Student: The target is acyl carrier protein, with this sequence: MNRAQARAAVHLLIRHWLDEPVDFDDQNGLSELGLDRDDIEALLWRLEDRFDLGVLPREEQRALGQLERVDDLVQWLLEKARQNQD

The starting minibinder is: SLAETERLVAAQGAYLSALRAALWHLQDEDAPELKAEFRRAKKILKDLIYERHLLRRDERDRAQGRPPRRQ

Predicted complex (target, then binder):
């Protein structure tokens, strides 16, 4: 998975979740888009399921404490996809 | 309903928290059935949270005098 693919997957998921024509980019804050902690965690789980990522509960909780912007989620997905290329 | 969905999210969240606590101190290779149950519980909870999100948005729109988006 390259960065463009990871970005497209995250943007599609967020647009689906919001279910409205919202203009945002990678620098937008996740909370600015109306996503609370439960929403962000659920989005993370959907990405894990979509790409069959083997993420440990400790790793998930650590990541959730560091995710602020759309780009943070894109970078997280890209990093986890590289680690879990089984 | 939103109220019913909120209850289901809370109950499933409590269940997931119990599973997470049981897994927290285990080694990566231990308890494969418990890890599979945790994944299954996450899938259920993520769908409930999405349903809650849609219902919360519809309620917010109604309170502001807006039509439901899912019509």
């Amino acid at each position: 998975m390259n960065r463009a693919q990871a970005r497209a997957a995250v943007h599609l998921l967020i647009r689906h979740w919001l279910d409205e024509p919202v203009d945002f980019d990678d620098q937008n804050g996740l909370s600015e888009l109306g996503l609370d902690r439960d929403d962000i965690e659920a989005l993370l789980w959907r990405l894990e399921d979509r790409f069959d990522l083997g993420v440990l509960p400790r790793e998930e909780q650590r990541a959730l404490g560091q995710l602020e912007r759309v780009d943070d989620l894109v970078q997280w997905l890209l990093e986890k996809a590289r680690q879990n290329q089984d | 309903s939103l109220a019913e969905t909120e209850r289901l999210v809370a109950a499933q969240g409590a269940y997931l928290s119990a599973l997470r606590a049981a897994l927290w101190h285990l080694q990566d290779e231990d308890a494969p059935e418990l890890k599979a149950e945790f994944r299954r519980a996450k899938k259920i909870l993520k769908d409930l949270i999405y349903e809650r999100h849609l219902l919360r948005r519809d309620e917010r729109d109604r309170a502001q005098g807006r039509p439901p988006r899912r019509q």

Tutor: All structures and binding effects here are model predictions, not experimental findings.

Student: What does the binder substitution K42R do?

Tutor: The mutant scores about level with the parent sequence. Like lysine, arginine rests on target W45 and pairs with E48, but its other salt bridge moves from target E60 to D49. Binder F38 loses its contact with target P57. The two long, basic side chains seem interchangeable, and K42 stays.

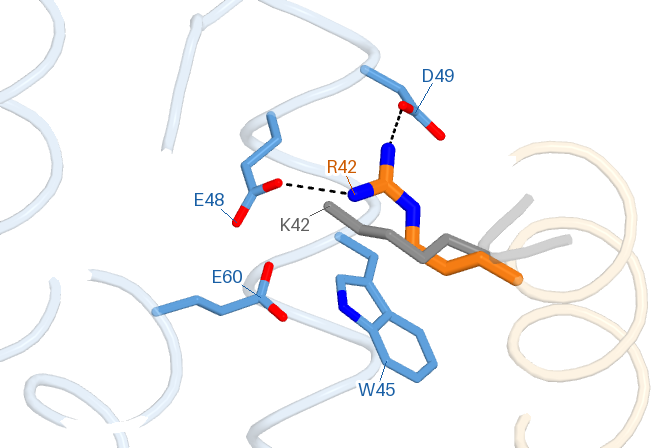
K42R near target W45, E48, D49 and E60, with the old side chain gray, the new one orange and target residues blue. Each close-up shows one of several predicted models, with close polar atoms joined by dashes; the discussion ignores those that don't recur across predictions.

Student: What about H53S?

Tutor: It is predicted to impair binding. Binder H53, in helix 2, lies against target W17 and hydrogen-bonds to its backbone. The mutant has no reliable bound structure, but serine is probably too short to do both jobs.

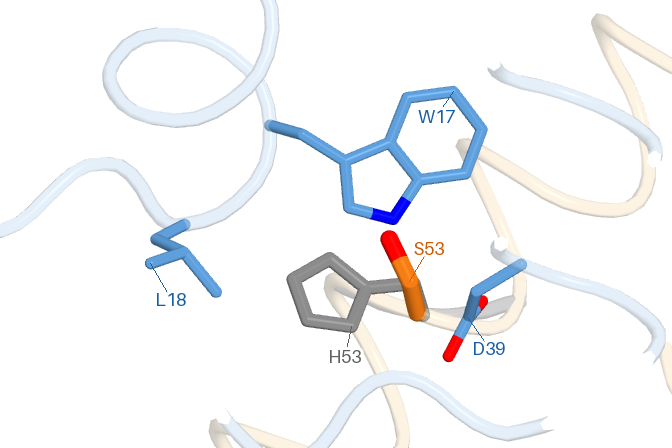
H53S with target W17, L18 and D39.

Student: And R56H, a turn further along?

Tutor: Little change is expected. Binder R56 forms a salt bridge with target D36, while histidine makes no lasting contact. Binder I49 also loses target D38, but new contacts may compensate: binder L23 meets target P57, and binder K46 engages target D49 and the R46 backbone. R56 is kept.

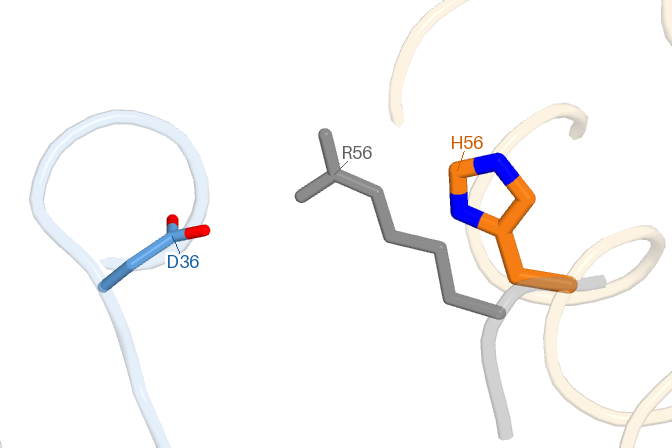
R56H with target D36.

Student: How does R52L fare?

Tutor: It scores below the parent sequence. Binder R52 lies along target D38 and pairs with its charge. Where the mutant sits is uncertain, but leucine cannot form that salt bridge, which may explain the loss.

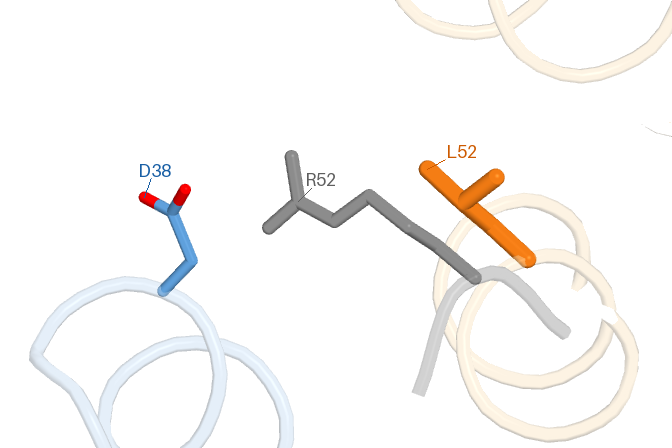
R52L with target D38.

Student: What happens with K43Y?

Tutor: Predicted binding is about the same. The salt bridge to target D49 gives way to a hydrogen bond and packing with that residue, and binder R60 gains a salt bridge to target E20. It looks like an even trade and is not carried forward.

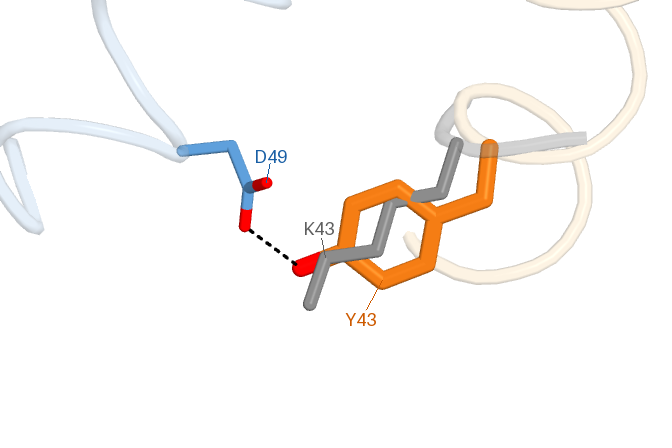
K43Y with target D49.

Student: And H53I?

Tutor: This is expected to hurt badly. Isoleucine offers hydrophobic bulk, but lacks histidine's flat ring and its hydrogen bond to the target W17 backbone. Without a dependable structure, it is unclear why it does worse than serine.

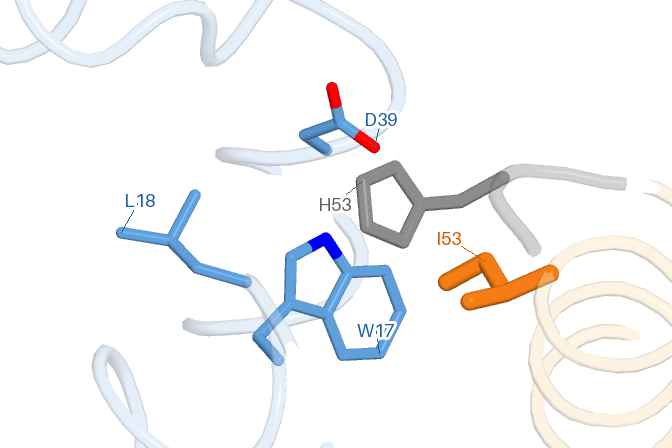
H53I with target W17, L18 and D39.

Student: What does K42V do?

Tutor: It is predicted to impair binding. Lysine stretches across target W45 to E48 and E60. The mutant's contacts are uncertain, but short, nonpolar valine presumably has nothing to offer those acids.

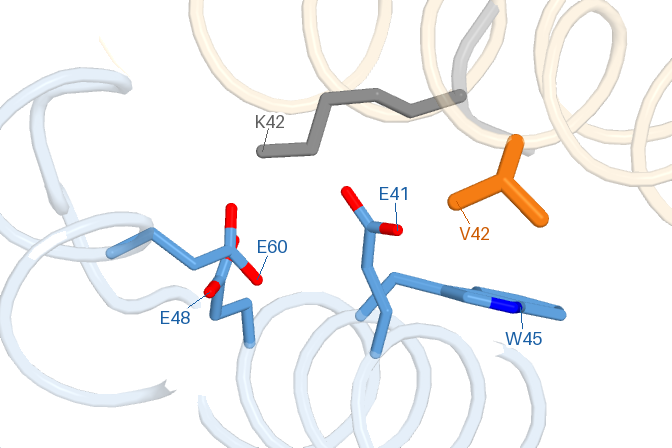
K42V with target E41, W45, E48 and E60.

Student: And K42L?

Tutor: It also scores below the parent sequence, with no trustworthy placement. Leucine is longer than valine and suits a helix better, so the shared problem may be the missing polar tip.

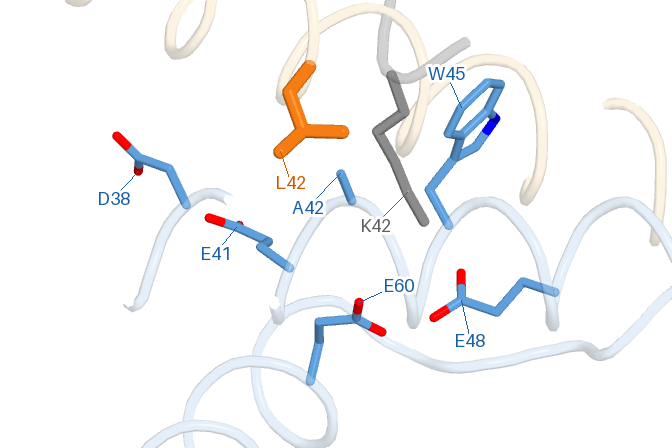
K42L with nearby target residues, including W45, E48 and E60.

Student: How about R52P?

Tutor: Proline is expected to hurt. It gives up arginine's salt bridge to target D38, as leucine does, and may also distort helix 2, though the predicted complex is too uncertain to tell.

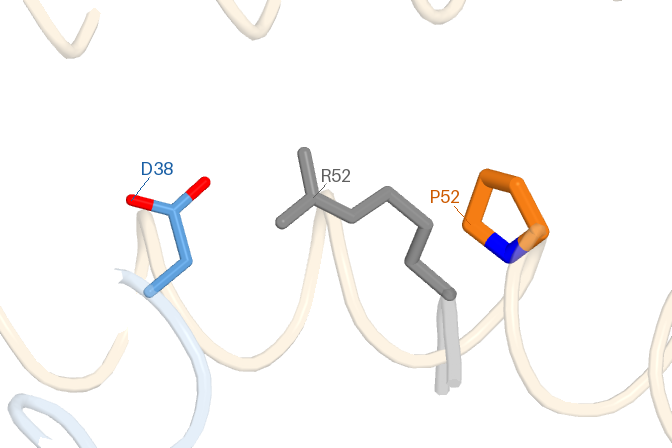
R52P overlaid on the parent's pose, with target D38.

Student: What does W24M do in helix 1?

Tutor: The modelled interface holds roughly steady. Tryptophan rests on target R58 and Q61, with a backbone hydrogen bond to R58, whereas methionine only grazes Q61. Binder Y50 gains contact with target R46. The large ring appears dispensable, but W24 stays.

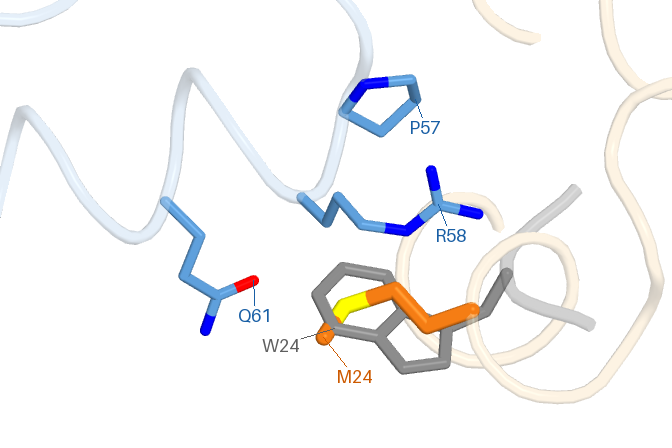
W24M with target P57, R58 and Q61.

Student: And F38V?

Tutor: That mutant scores below the parent sequence. Binder F38, in helix 2, sits against target P57, and aromatic rings pair well with proline. Valine may be too small to fill this space, although its position cannot be established.

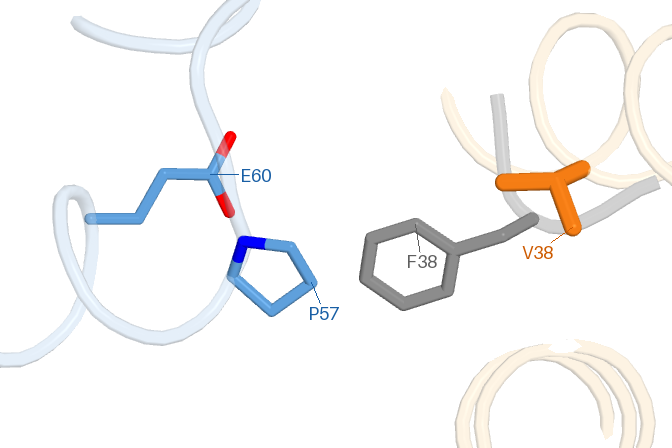
F38V with target P57 and E60.

Student: What about L23R?

Tutor: It is predicted to impair binding. The contacts do not explain why: binder L23 has no steady partner on the target, and the mutant cannot be placed reliably. A charge here might disturb the packing of helix 1.

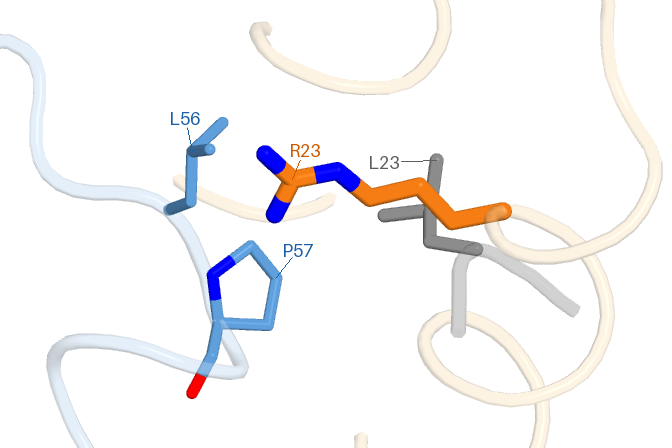
L23R overlaid on the parent's pose, with target L56 and P57.

Student: How does H53D fare?

Tutor: It scores far below the parent sequence, and its binding mode is unresolved. Aspartate removes the ring that meets target W17 and probably puts a negative charge near target D39. Serine, isoleucine and aspartate all fall short, suggesting a need for histidine's combination of ring and hydrogen bonding.

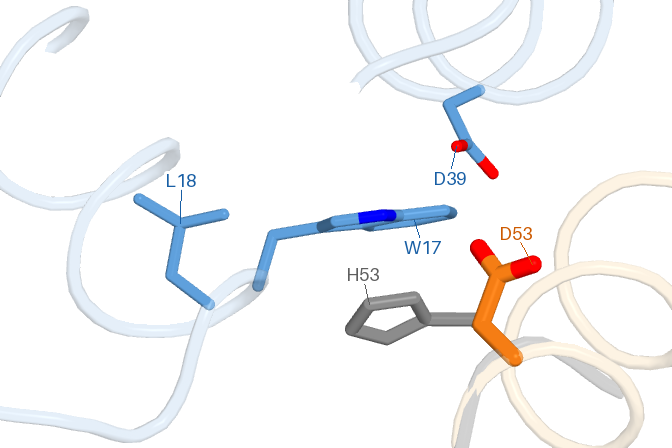
H53D overlaid on the parent's pose, with target W17, L18 and D39.

Student: What happens with K35F?

Tutor: The modelled interface improves greatly. Lysine at this helix 2 position has no stable target contact, whereas phenylalanine settles against target L56 and P57. Binder K46 also gains a backbone hydrogen bond to target R46. Covering a hydrophobic patch is the likely benefit, and this mutant becomes the parent sequence.

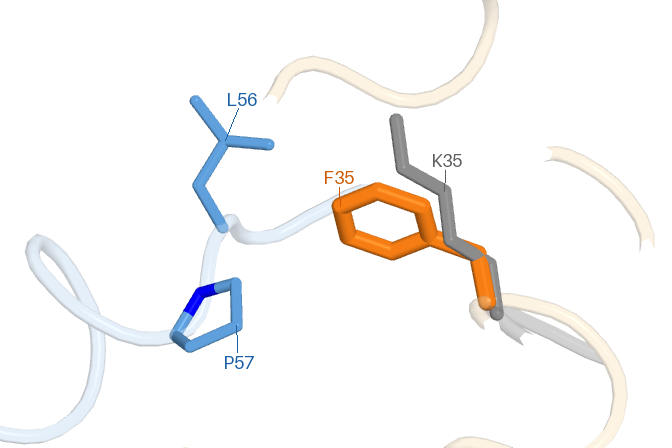
K35F with target L56 and P57.

Student: And Y50H?

Tutor: It is expected to help. Tyrosine hydrogen-bonds to target H16 and touches W17 and R46. Histidine stays against target W17 and bonds to its backbone, while binder H53 gives up its own bond there. Binder I49 gains contact with target D39, binder R52 pairs with target D36, and binder R57 bonds to the target L18 backbone. Binder K46 loses both its hydrogen bond and its close like-charge approach to target R46. The smaller ring may let the helix seat better. Y50H joins K35F in the parent sequence.

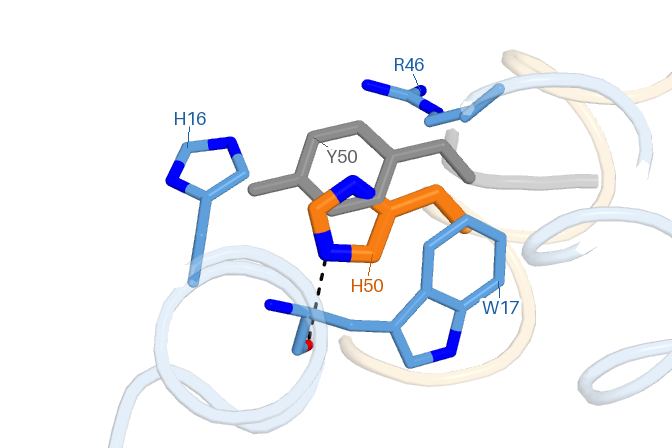
Y50H with target H16, W17 and R46.

Student: What does K46A do?

Tutor: It scores above the parent sequence and is carried forward. Lysine touches target A42, W45 and R46 and pairs with D49, while alanine keeps only A42. Packing appears elsewhere, with binder K43, H53 and R69 meeting target D49, D39 and E20, respectively. Removing a long, positive side chain beside target R46 may allow a closer fit that outweighs the lost salt bridge.

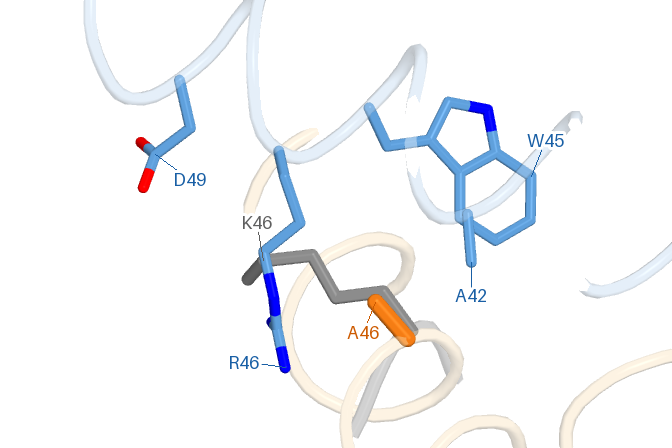
K46A with target A42, W45, R46 and D49.

Student: How about R20A?

Tutor: Predicted binding hardly moves. Binder R20, in helix 1, pairs with target E41 and leans on Q61. Alanine just brushes target P57, which binder F35 no longer contacts. The contacts do not show why these losses cost so little. R20 is retained.

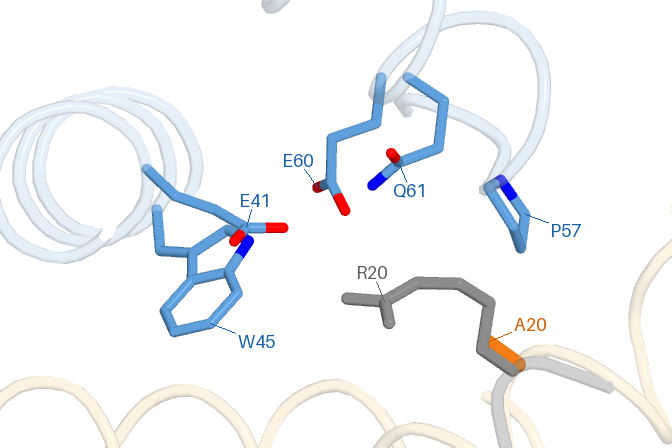
R20A with target E41, W45, P57, E60 and Q61.

Student: And K43G?

Tutor: It scores about the same as the parent sequence, which keeps K43. Glycine loses the packing and salt bridge with target D49 and only skims target R46. Together with K43Y, this suggests that the charge pair contributes little.

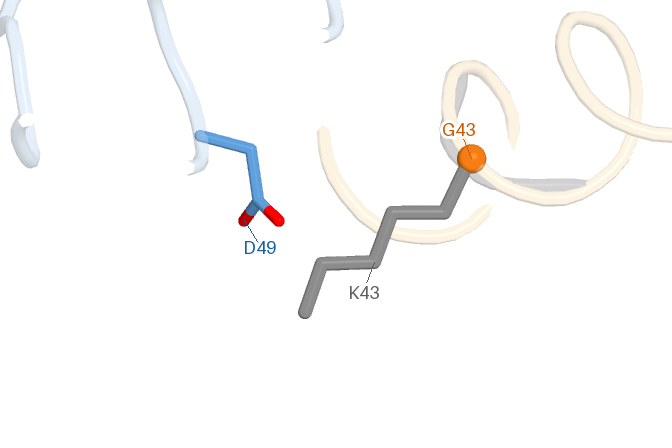
K43G with target D49.

Student: What happens with K42Q?

Tutor: No real change is expected, so K42 stays. Glutamine still lies on target W45, and a hydrogen bond to E60 replaces the salt bridges to E48 and E60. Binder R39 takes over both target acids and bonds to the target V55 backbone. In this background, a long polar side chain seems sufficient, perhaps because a neighbor supplies the charge.

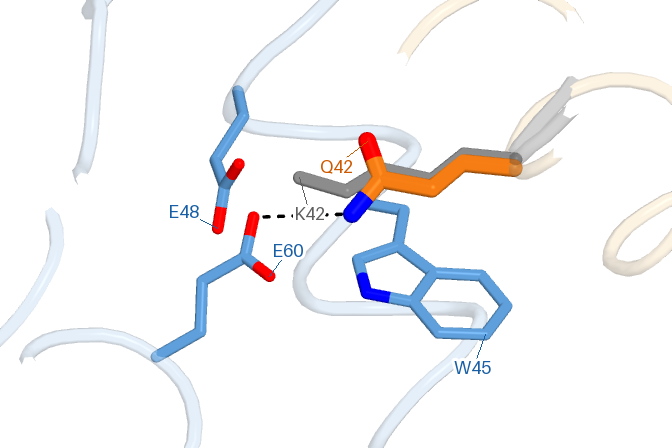
K42Q with target W45, E48 and E60.

Student: Which design comes out best overall?

Tutor: K35F+Y50H+K46A, which scores far above the starting design. Its sequence is: SLAETERLVAAQGAYLSALRAALWHLQDEDAPELFAEFRRAKKILADLIHERHLLRRDERDRAQGRPPRRQ

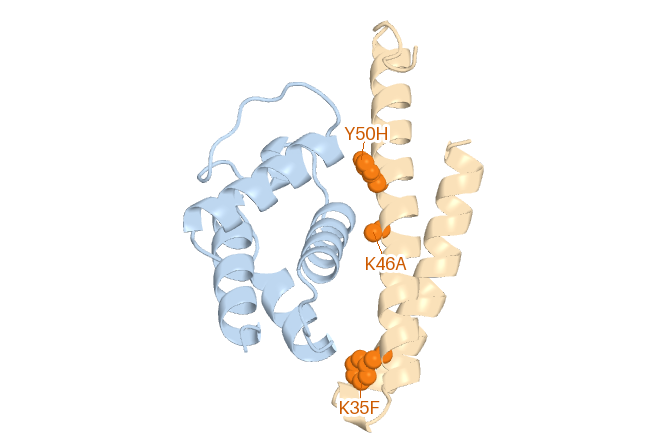
The final complex, with the target pale blue, the binder pale orange and the side chains of K35F+Y50H+K46A as orange spheres.

Student: So what does this target want from a binder?

Tutor: The predictions favor an interface carried mainly by helix 2. At one end, aromatic side chains at binder positions 35 and 38 cover the target's L56 and P57 patch. At the other, histidines at binder positions 50 and 53 rest on target W17 and offer hydrogen bonds, while binder R52 pairs with target D38. Between them, the predictions prefer a small residue at binder position 46, facing target A42, and a long one with a polar tip at binder position 42, crossing target W45 toward the acids. Binder L16 and L45 also cover target W45, and binder I49 meets target W17, though no mutant tests them.

The substitutions to avoid, by these predictions, are nonpolar residues at binder positions 42 and 52, a small one at 38, arginine at 23, and replacements for H53, especially isoleucine or aspartate. Binder positions 20, 24, 43 and 56 tolerate the changes tried. Although the target surface is acidic, several salt bridges appear individually dispensable, and the largest predicted gain comes from covering a hydrophobic patch.